Scientist: A helix methionine, surrounded by antibody side chains, stands out at this site on a DUF4352 domain-containing protein from Micromonosporaceae. The binder is an antibody Fv, numbered sequentially along each chain.

The target is: MRGGDFEFTVNSVKCGLSKVGDEFLNVRAQGSYCQIIVTAKNVTRSAHLFNAGSTLTAQDGAGREYSPDGRAGMYGNEDAQGFLDQINPGNSVRAKVHFDVPKGTKLKSITFDAGLFTLAEDAVVTL

The starting design is: VH: QVQLVQSGAEVKKPGASVKVSCKASGYTFTKDFMHWVRQAPGQGLEWMGWIYLKKGIAKYNEKFKGKATMTSDTSASTAYMELSSLRSDDTAVYYCARMALPSLAFGYWGQGTTVTVSS VL: DIVMTQSPSTLSASVGDRVTITCKASQSVSNYLAWYQQKPGKAPKLLISDASNLQSGVPSRFSGSGSGTEFTLTISSLQPDDFATYFCQQEKSNIWTFGQGTKLEIK

Computed backbone of the complex, before any changes:
Amino acid sequence: MRGGDFEFTVNSVKCGLSKVGDEFLNVRAQGSYCQIIVTAKNVTRSAHLFNAGSTLTAQDGAGREYSPDGRAGMYGNEDAQGFLDQINPGNSVRAKVHFDVPKGTKLKSITFDAGLFTLAEDAVVTL
Amino acid sequence: QVQLVQSGAEVKKPGASVKVSCKASGYTFTKDFMHWVRQAPGQGLEWMGWIYLKKGIAKYNEKFKGKATMTSDTSASTAYMELSSLRSDDTAVYYCARMALPSLAFGYWGQGTTVTVSS
Amino acid sequence: DIVMTQSPSTLSASVGDRVTITCKASQSVSNYLAWYQQKPGKAPKLLISDASNLQSGVPSRFSGSGSGTEFTLTISSLQPDDFATYFCQQEKSNIWTFGQGTKLEIK
Repeated sequence: MRGGDFEFTVNSVKCGLSKVGDEFLNVRAQGSYCQIIVTAKNVTRSAHLFNAGSTLTAQDGAGREYSPDGRAGMYGNEDAQGFLDQINPGNSVRAKVHFDVPKGTKLKSITFDAGLFTLAEDAVVTL
Repeated sequence: QVQLVQSGAEVKKPGASVKVSCKASGYTFTKDFMHWVRQAPGQGLEWMGWIYLKKGIAKYNEKFKGKATMTSDTSASTAYMELSSLRSDDTAVYYCARMALPSLAFGYWGQGTTVTVSS
Repeated sequence: DIVMTQSPSTLSASVGDRVTITCKASQSVSNYLAWYQQKPGKAPKLLISDASNLQSGVPSRFSGSGSGTEFTLTISSLQPDDFATYFCQQEKSNIWTFGQGTKLEIK
């Protein structure tokens, strides 16, 4: 799936997580976390900035839309991978992206925003 | 207790560079990120980026890409920020800061380093 | 980026007054909102995290409330030490953004 400068792969979806991080430093969801593991590959000839916290949105079956949780992104990724990464041509970054959703919520789609200042269309992945 | 001690004030001419240091002590956190925040005279706060001290991995606010370079010396628990090609509008107080874990809010601040750029 | 807008920009008040400062976010930040106090020549000091969580050593006359896009900082009985500039900051995203500040001045 391509969204502007990047080709995106949804590697996994796991919901029902109550917290993210390690046993000493963790954050708790208000509802529960849905964790999306994504790979962003730079398919252009120049380096581009990738930020999973601003690129992804998630939709459920009731039409509700969610944005990524920044605390879970910070504590759930070693070295904050997928957040403000400059990705060189042909290279990829793998990130865990978390959405704080009402308990029992199932995600139906992920939208990858192509950006406000590009001519590229957003990519939508049906889960 | 966590303390952040920054290097002293700098006066520079346009076109020069400056390197500000921030030494951490009393550190007990399992993840170790150092943030840099700028405050121009009479202005608000602008986040510049952070560096993961343990691995030297830095992330930048797009506004400061190419202006700021963040590095670290893990053996000294010290972060550095270099500003290149200085201009008069780079005149500001530069703070290092750490998050109040698990919050993303900044609970620990250095005393600030004033950088003045004048011709 | 999530834009944070404070009101008022300047507030004049007397010792003993109850004061309220408002912070608005351009999109929902849930309850992830911090408040800072800054005195001239000093670094900011964290007062409140998570909209209402008072930091250790901060006087109980400070309180925060709100969720979503609208938040308030309240000082229930203003003391001389409270004349300073106050900033809000959203804690939702990994692109840290601050309000423009509210200067609290003695009347």

Colleague: That is target M74, and the antibody also reaches nearby R71 and L84. The structures here are modeled, so every effect on binding is a prediction rather than a measurement. Binder residues carry VH or VL, and the rest belong to the target.

Scientist: Is the VH L104Y/VL S93Y variant predicted to bind more strongly than the start?

Colleague: No, it appears to bind far more weakly. VH L104 in CDR-H3 rests against G70, R71 and M74, while VL S93 in CDR-L3 only grazes G70. The variant cannot be placed reliably, so its contacts are unknown. Tyrosine may be too bulky for the leucine's spot, but either substitution could be responsible.

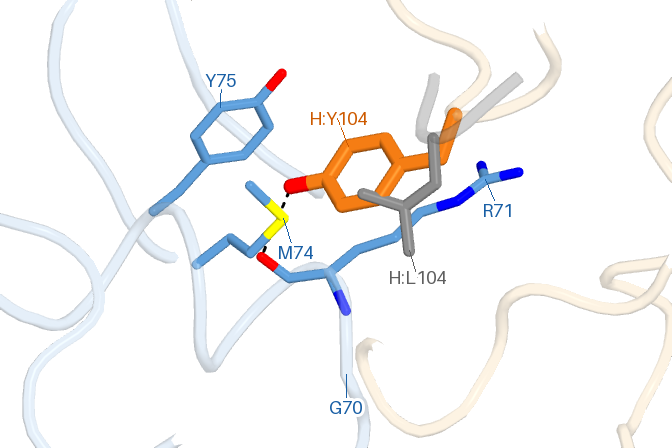
VH L104Y is shown with the old side chain gray, the new one orange, and target G70, R71, M74 and Y75 blue. Throughout, dashed lines are the polar contacts of just the one model drawn; the text counts only contacts that most of the models share.

Scientist: If we swap in VH L104E alone, does the binder hold on any differently?

Colleague: Yes, it is predicted to lose much of its hold, and no dependable bound structure emerges. Glutamate might seem a partner for R71, but putting a charge against G70 and M74 probably costs more than that pairing could return.

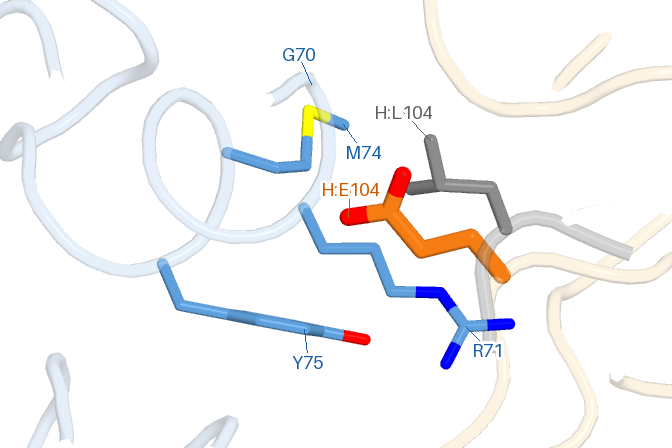
VH L104E is laid onto the earlier design's pose, beside target G70, R71, M74 and Y75.

Scientist: I'm curious whether VH K31V/VL D50Q leaves the target bound more firmly than the running best does.

Colleague: No, far less firmly in the prediction. VH K31 in CDR-H1 only brushes L25, whereas VL D50 in CDR-L2 forms a salt bridge with R71. Neutral glutamine cannot replace that charge, which is a plausible cause, though the new arrangement is uncertain and neither substitution is isolated.

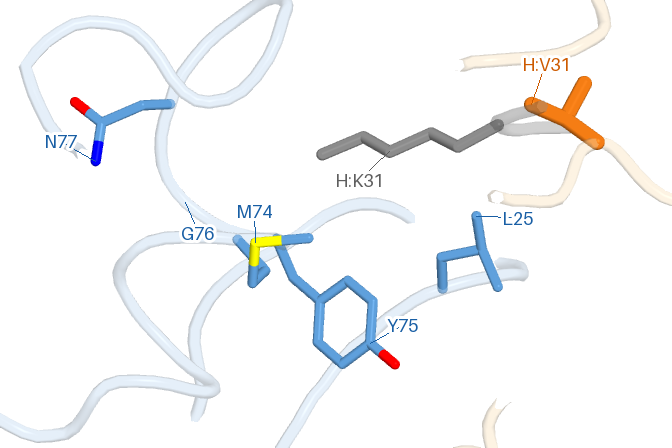
VH K31V appears with target L25, M74, Y75, G76 and N77.

Scientist: Does VH F33I strengthen the binder's hold?

Colleague: No, predicted binding stays roughly where it is. The phenylalanine in CDR-H1 lies against M74, which the smaller isoleucine hardly reaches. VH K59 gains a hydrogen bond to the D79 backbone, perhaps offsetting that loss. The start remains the running best.

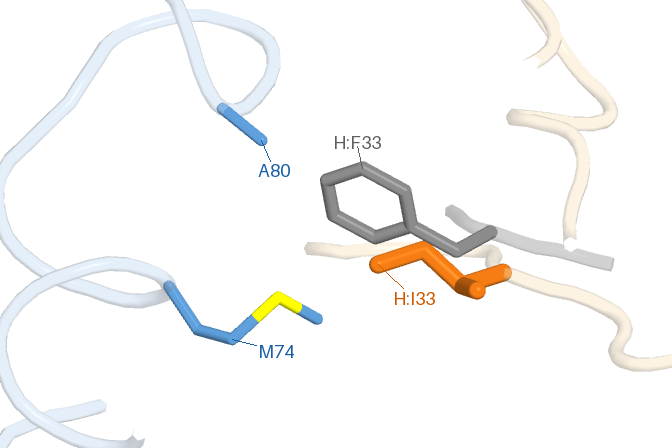
VH F33I is drawn with target M74 and A80.

Scientist: Is VL I95V predicted to bind more strongly?

Colleague: No, it appears comparable and is not kept. Valine is one carbon smaller but still meets L84 from CDR-L3, which seems to be enough. VH P102 loses its packing against Y75 at no evident cost.

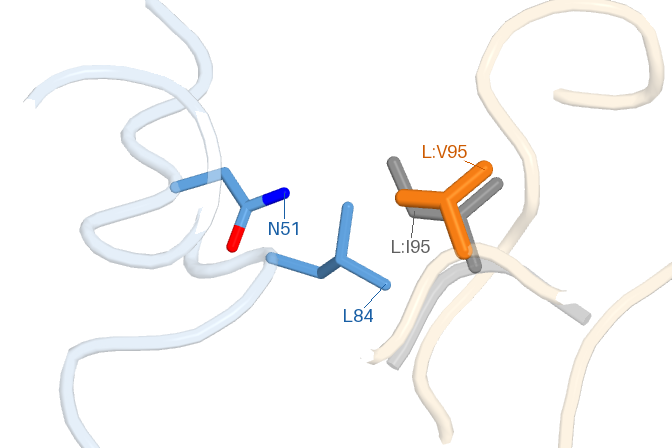
VL I95V is shown near target N51 and L84.

Scientist: With VL I95T instead, does the hold change?

Colleague: Yes, the modeled hold loosens, so isoleucine stays. Threonine gives up the L84 contact and only skims N51. Since it is about the size of valine, its polar hydroxyl is the likelier problem beside the target's leucine.

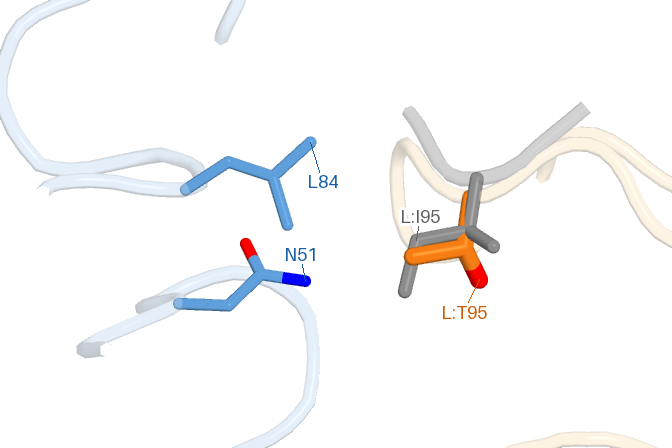
VL I95T is shown near target N51 and L84.

Scientist: I wonder whether VH F29S leaves the target bound more firmly.

Colleague: Yes, more firmly by prediction, and it becomes the running best. This CDR-H1 phenylalanine has no consistent target contact, and serine only grazes L25. Elsewhere, VL Y32 now leans on D69 and VL K92 hydrogen bonds to S67. The smaller residue may shift the loop and the way the antibody sits, but its own contacts don't explain the gain.

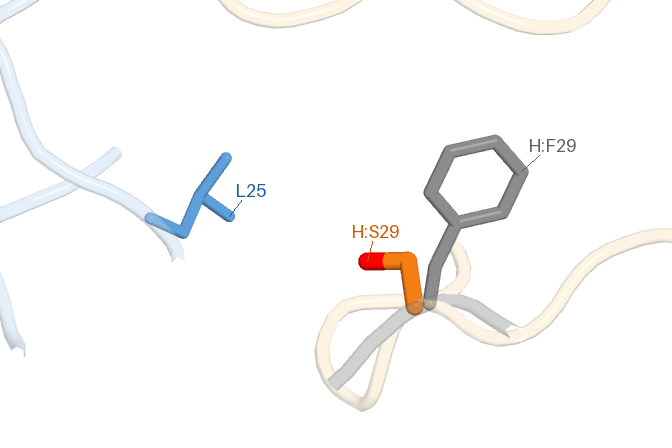
VH F29S appears with target L25.

Scientist: Does adding VH K31F/VL N94M strengthen binding?

Colleague: Yes, it strengthens predicted binding, and both are carried forward. VH K31 by now rests on L25, and phenylalanine extends that contact to M74 and Y75. In CDR-L3, VL N94 touches G70 and F83 and hydrogen bonds to the G70 backbone. Methionine gives up the bond but keeps both neighbors and adds G73 and M74. VH K59 also gains backbone hydrogen bonds to D79 and A80, while VH I57 leaves D79. Fuller nonpolar cover around M74 may be the reason, though the credit belongs to the pair.

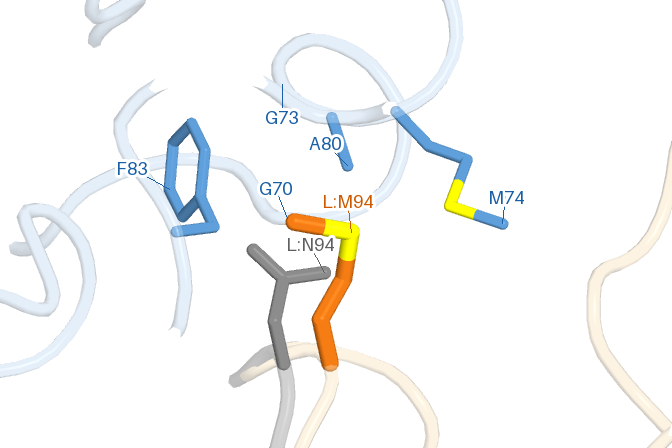
VL N94M is drawn with target G70, G73, M74, A80 and F83.

Scientist: Is VH K59M/VL M94K predicted to bind more strongly?

Colleague: No, it appears far weaker, with no trustworthy placement on the target. VH K59 in CDR-H2 bonds to the backbones of D79, A80 and F83, lies against L84 and pairs with D85. Methionine cannot supply those polar links, and lysine at VL 94 brings charge into a largely nonpolar patch. Either could account for the drop.

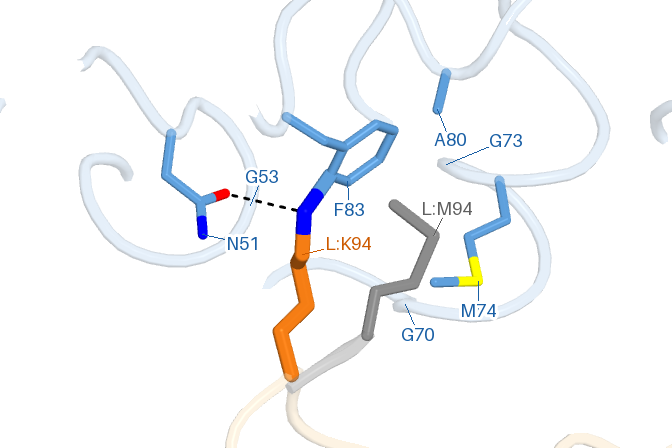
VL M94K is shown among target residues including G70, G73, M74 and F83.

Scientist: If we swap in VH A105S, does the binder hold on differently?

Colleague: Not really, the computed hold is about the same. Neither residue makes lasting target contact from this CDR-H3 position, so the added hydroxyl seems to have little to act on. Alanine stays.

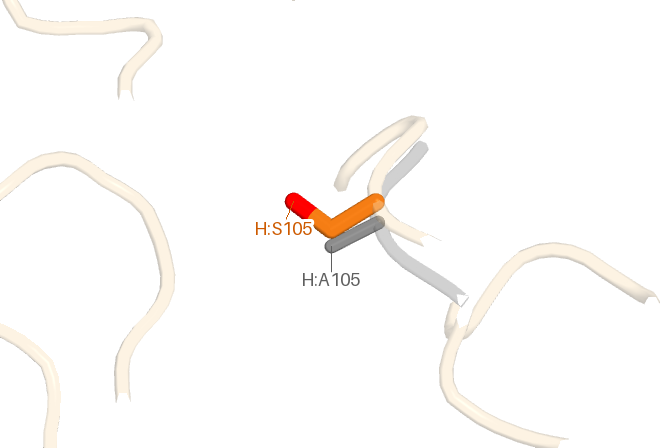
VH A105S is shown with no target residue close enough to draw.

Scientist: I'm curious whether VH L104D/VL Q27Y binds more firmly than the running best.

Colleague: No, it is expected to bind far less firmly, and its contacts cannot be assigned reliably. VH L104 sits against R71 and M74, while VL Q27 in CDR-L1 scarcely reaches S67. This trial doesn't separate the two, but aspartate plausibly shares the problem of glutamate at VH 104, putting charge where leucine gives nonpolar packing.

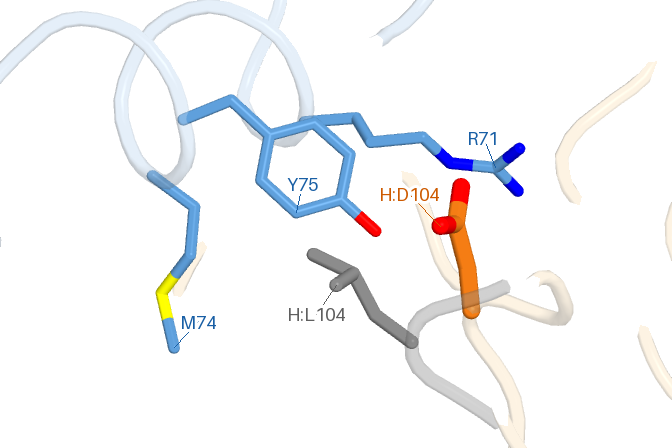
VH L104D is laid onto the earlier design's pose, beside target R71, M74 and Y75.

Scientist: Does VL E91D strengthen the hold?

Colleague: No, modeled binding stays roughly level, and glutamate is retained. The shorter acid in CDR-L3 preserves the salt bridge with R71, and VH I57 regains D79. The flexible arginine seems able to accommodate either length.

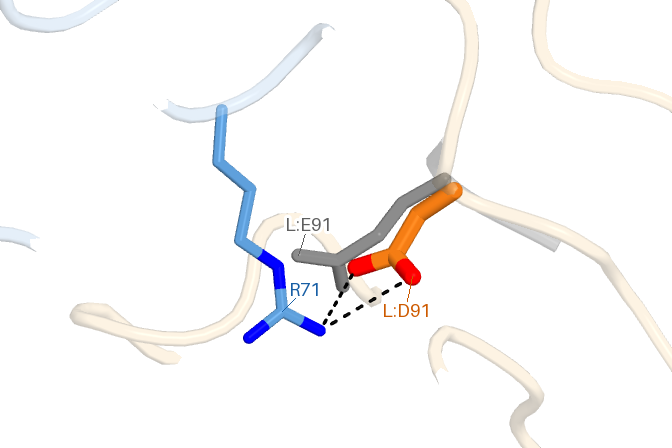
VL E91D appears with target R71.

Scientist: Is VL M94D predicted to bind more strongly?

Colleague: No, it appears to bind far more weakly. Aspartate keeps F83 and hydrogen bonds to N51, but loses G70, G73 and M74. Although VH I57 regains D79, VH F31 leaves M74, VL Y32 leaves D69, and VH K59 loses its bond to the D79 backbone. This single substitution suggests that the site suits a long nonpolar side chain much better than a short charged one.

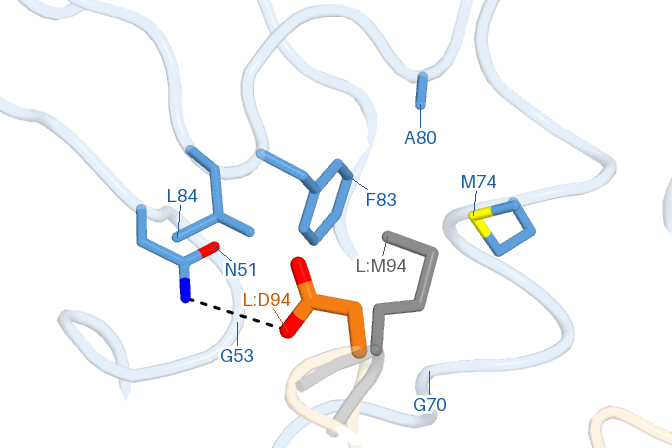
VL M94D is shown among target residues including N51, G70, M74 and F83.

Scientist: If we put VH F33I into the current running best, does the hold change?

Colleague: Yes, it is predicted to hold on better, and the substitution is kept. Isoleucine again gives up most of the ring's contact with M74, but now VH Y52 hydrogen bonds to the A80 backbone and VH I57 returns to D79. With VH F31 and VL M94 covering M74, a smaller residue may let CDR-H2 settle closer. A substitution that is neutral in one background can help in another.

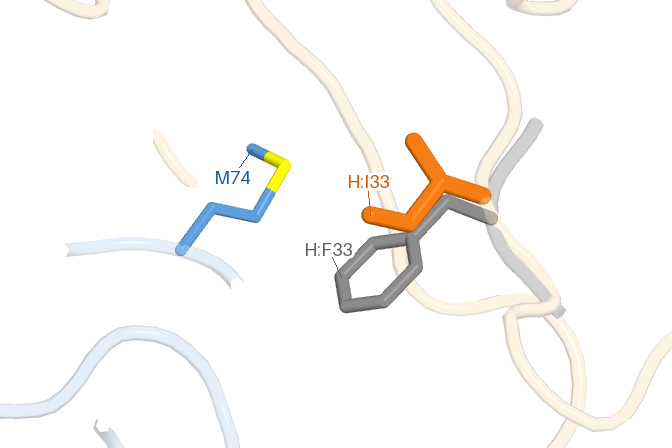
VH F33I is drawn with target M74.

Scientist: I wonder whether VH W50L leaves the target bound more firmly.

Colleague: No, about as firmly in the prediction, so tryptophan stays. Its rings in CDR-H2 span M74, A80 and L84, whereas leucine only brushes M74, and VL M94 also loses G73. The contacts don't explain why this costs so little.

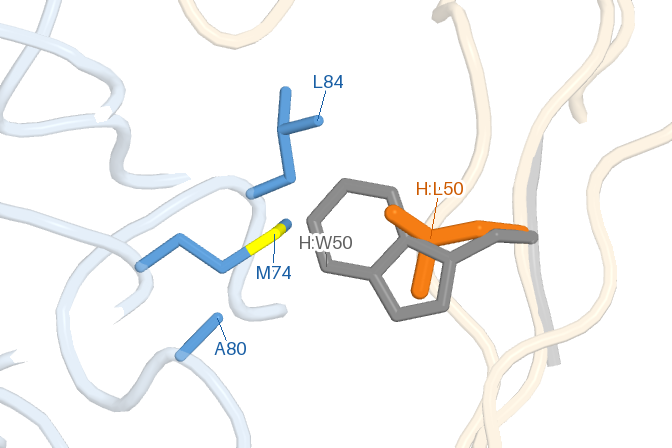
VH W50L appears with target M74, A80 and L84.

Scientist: Which design comes out best overall?

Colleague: The one carrying VH F29S/K31F/F33I and VL N94M. It is predicted to bind far better than the start, and its interface is modeled with confidence.

Its sequence is: VH: QVQLVQSGAEVKKPGASVKVSCKASGYTSTFDIMHWVRQAPGQGLEWMGWIYLKKGIAKYNEKFKGKATMTSDTSASTAYMELSSLRSDDTAVYYCARMALPSLAFGYWGQGTTVTVSS VL: DIVMTQSPSTLSASVGDRVTITCKASQSVSNYLAWYQQKPGKAPKLLISDASNLQSGVPSRFSGSGSGTEFTLTISSLQPDDFATYFCQQEKSMIWTFGQGTKLEIK

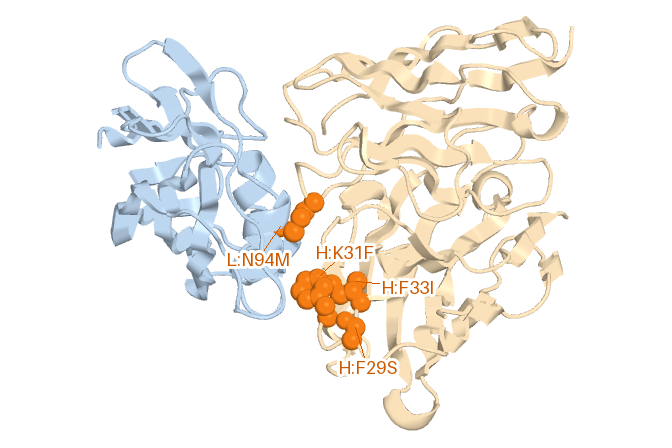
The whole final complex shows the target in pale blue and the binder in pale orange, with side chains that differ from the start as orange spheres.

Scientist: So what does this target want from a binder?

Colleague: The predictions favor nonpolar cover over the helix bearing M74 and Y75, from leucine at VH 104 and from phenylalanine at VH 31 together with methionine at VL 94. In that setting isoleucine does better than phenylalanine at VH 33, and serine at VH 29 seems to help indirectly. Target L84 suits isoleucine or valine at VL 95.

Around that core, the favored designs pair acids at VL 50 and VL 91 with R71, and VH K59 with D85 and the nearby backbone, though the support for VL D50 and VH K59 comes from contacts and paired substitutions. The predictions argue against acids at VH 104 or VL 94 and threonine at VL 95. With less certainty, they also argue against tyrosine at VH 104, lysine at VL 94, and removing the charges that form those salt bridges.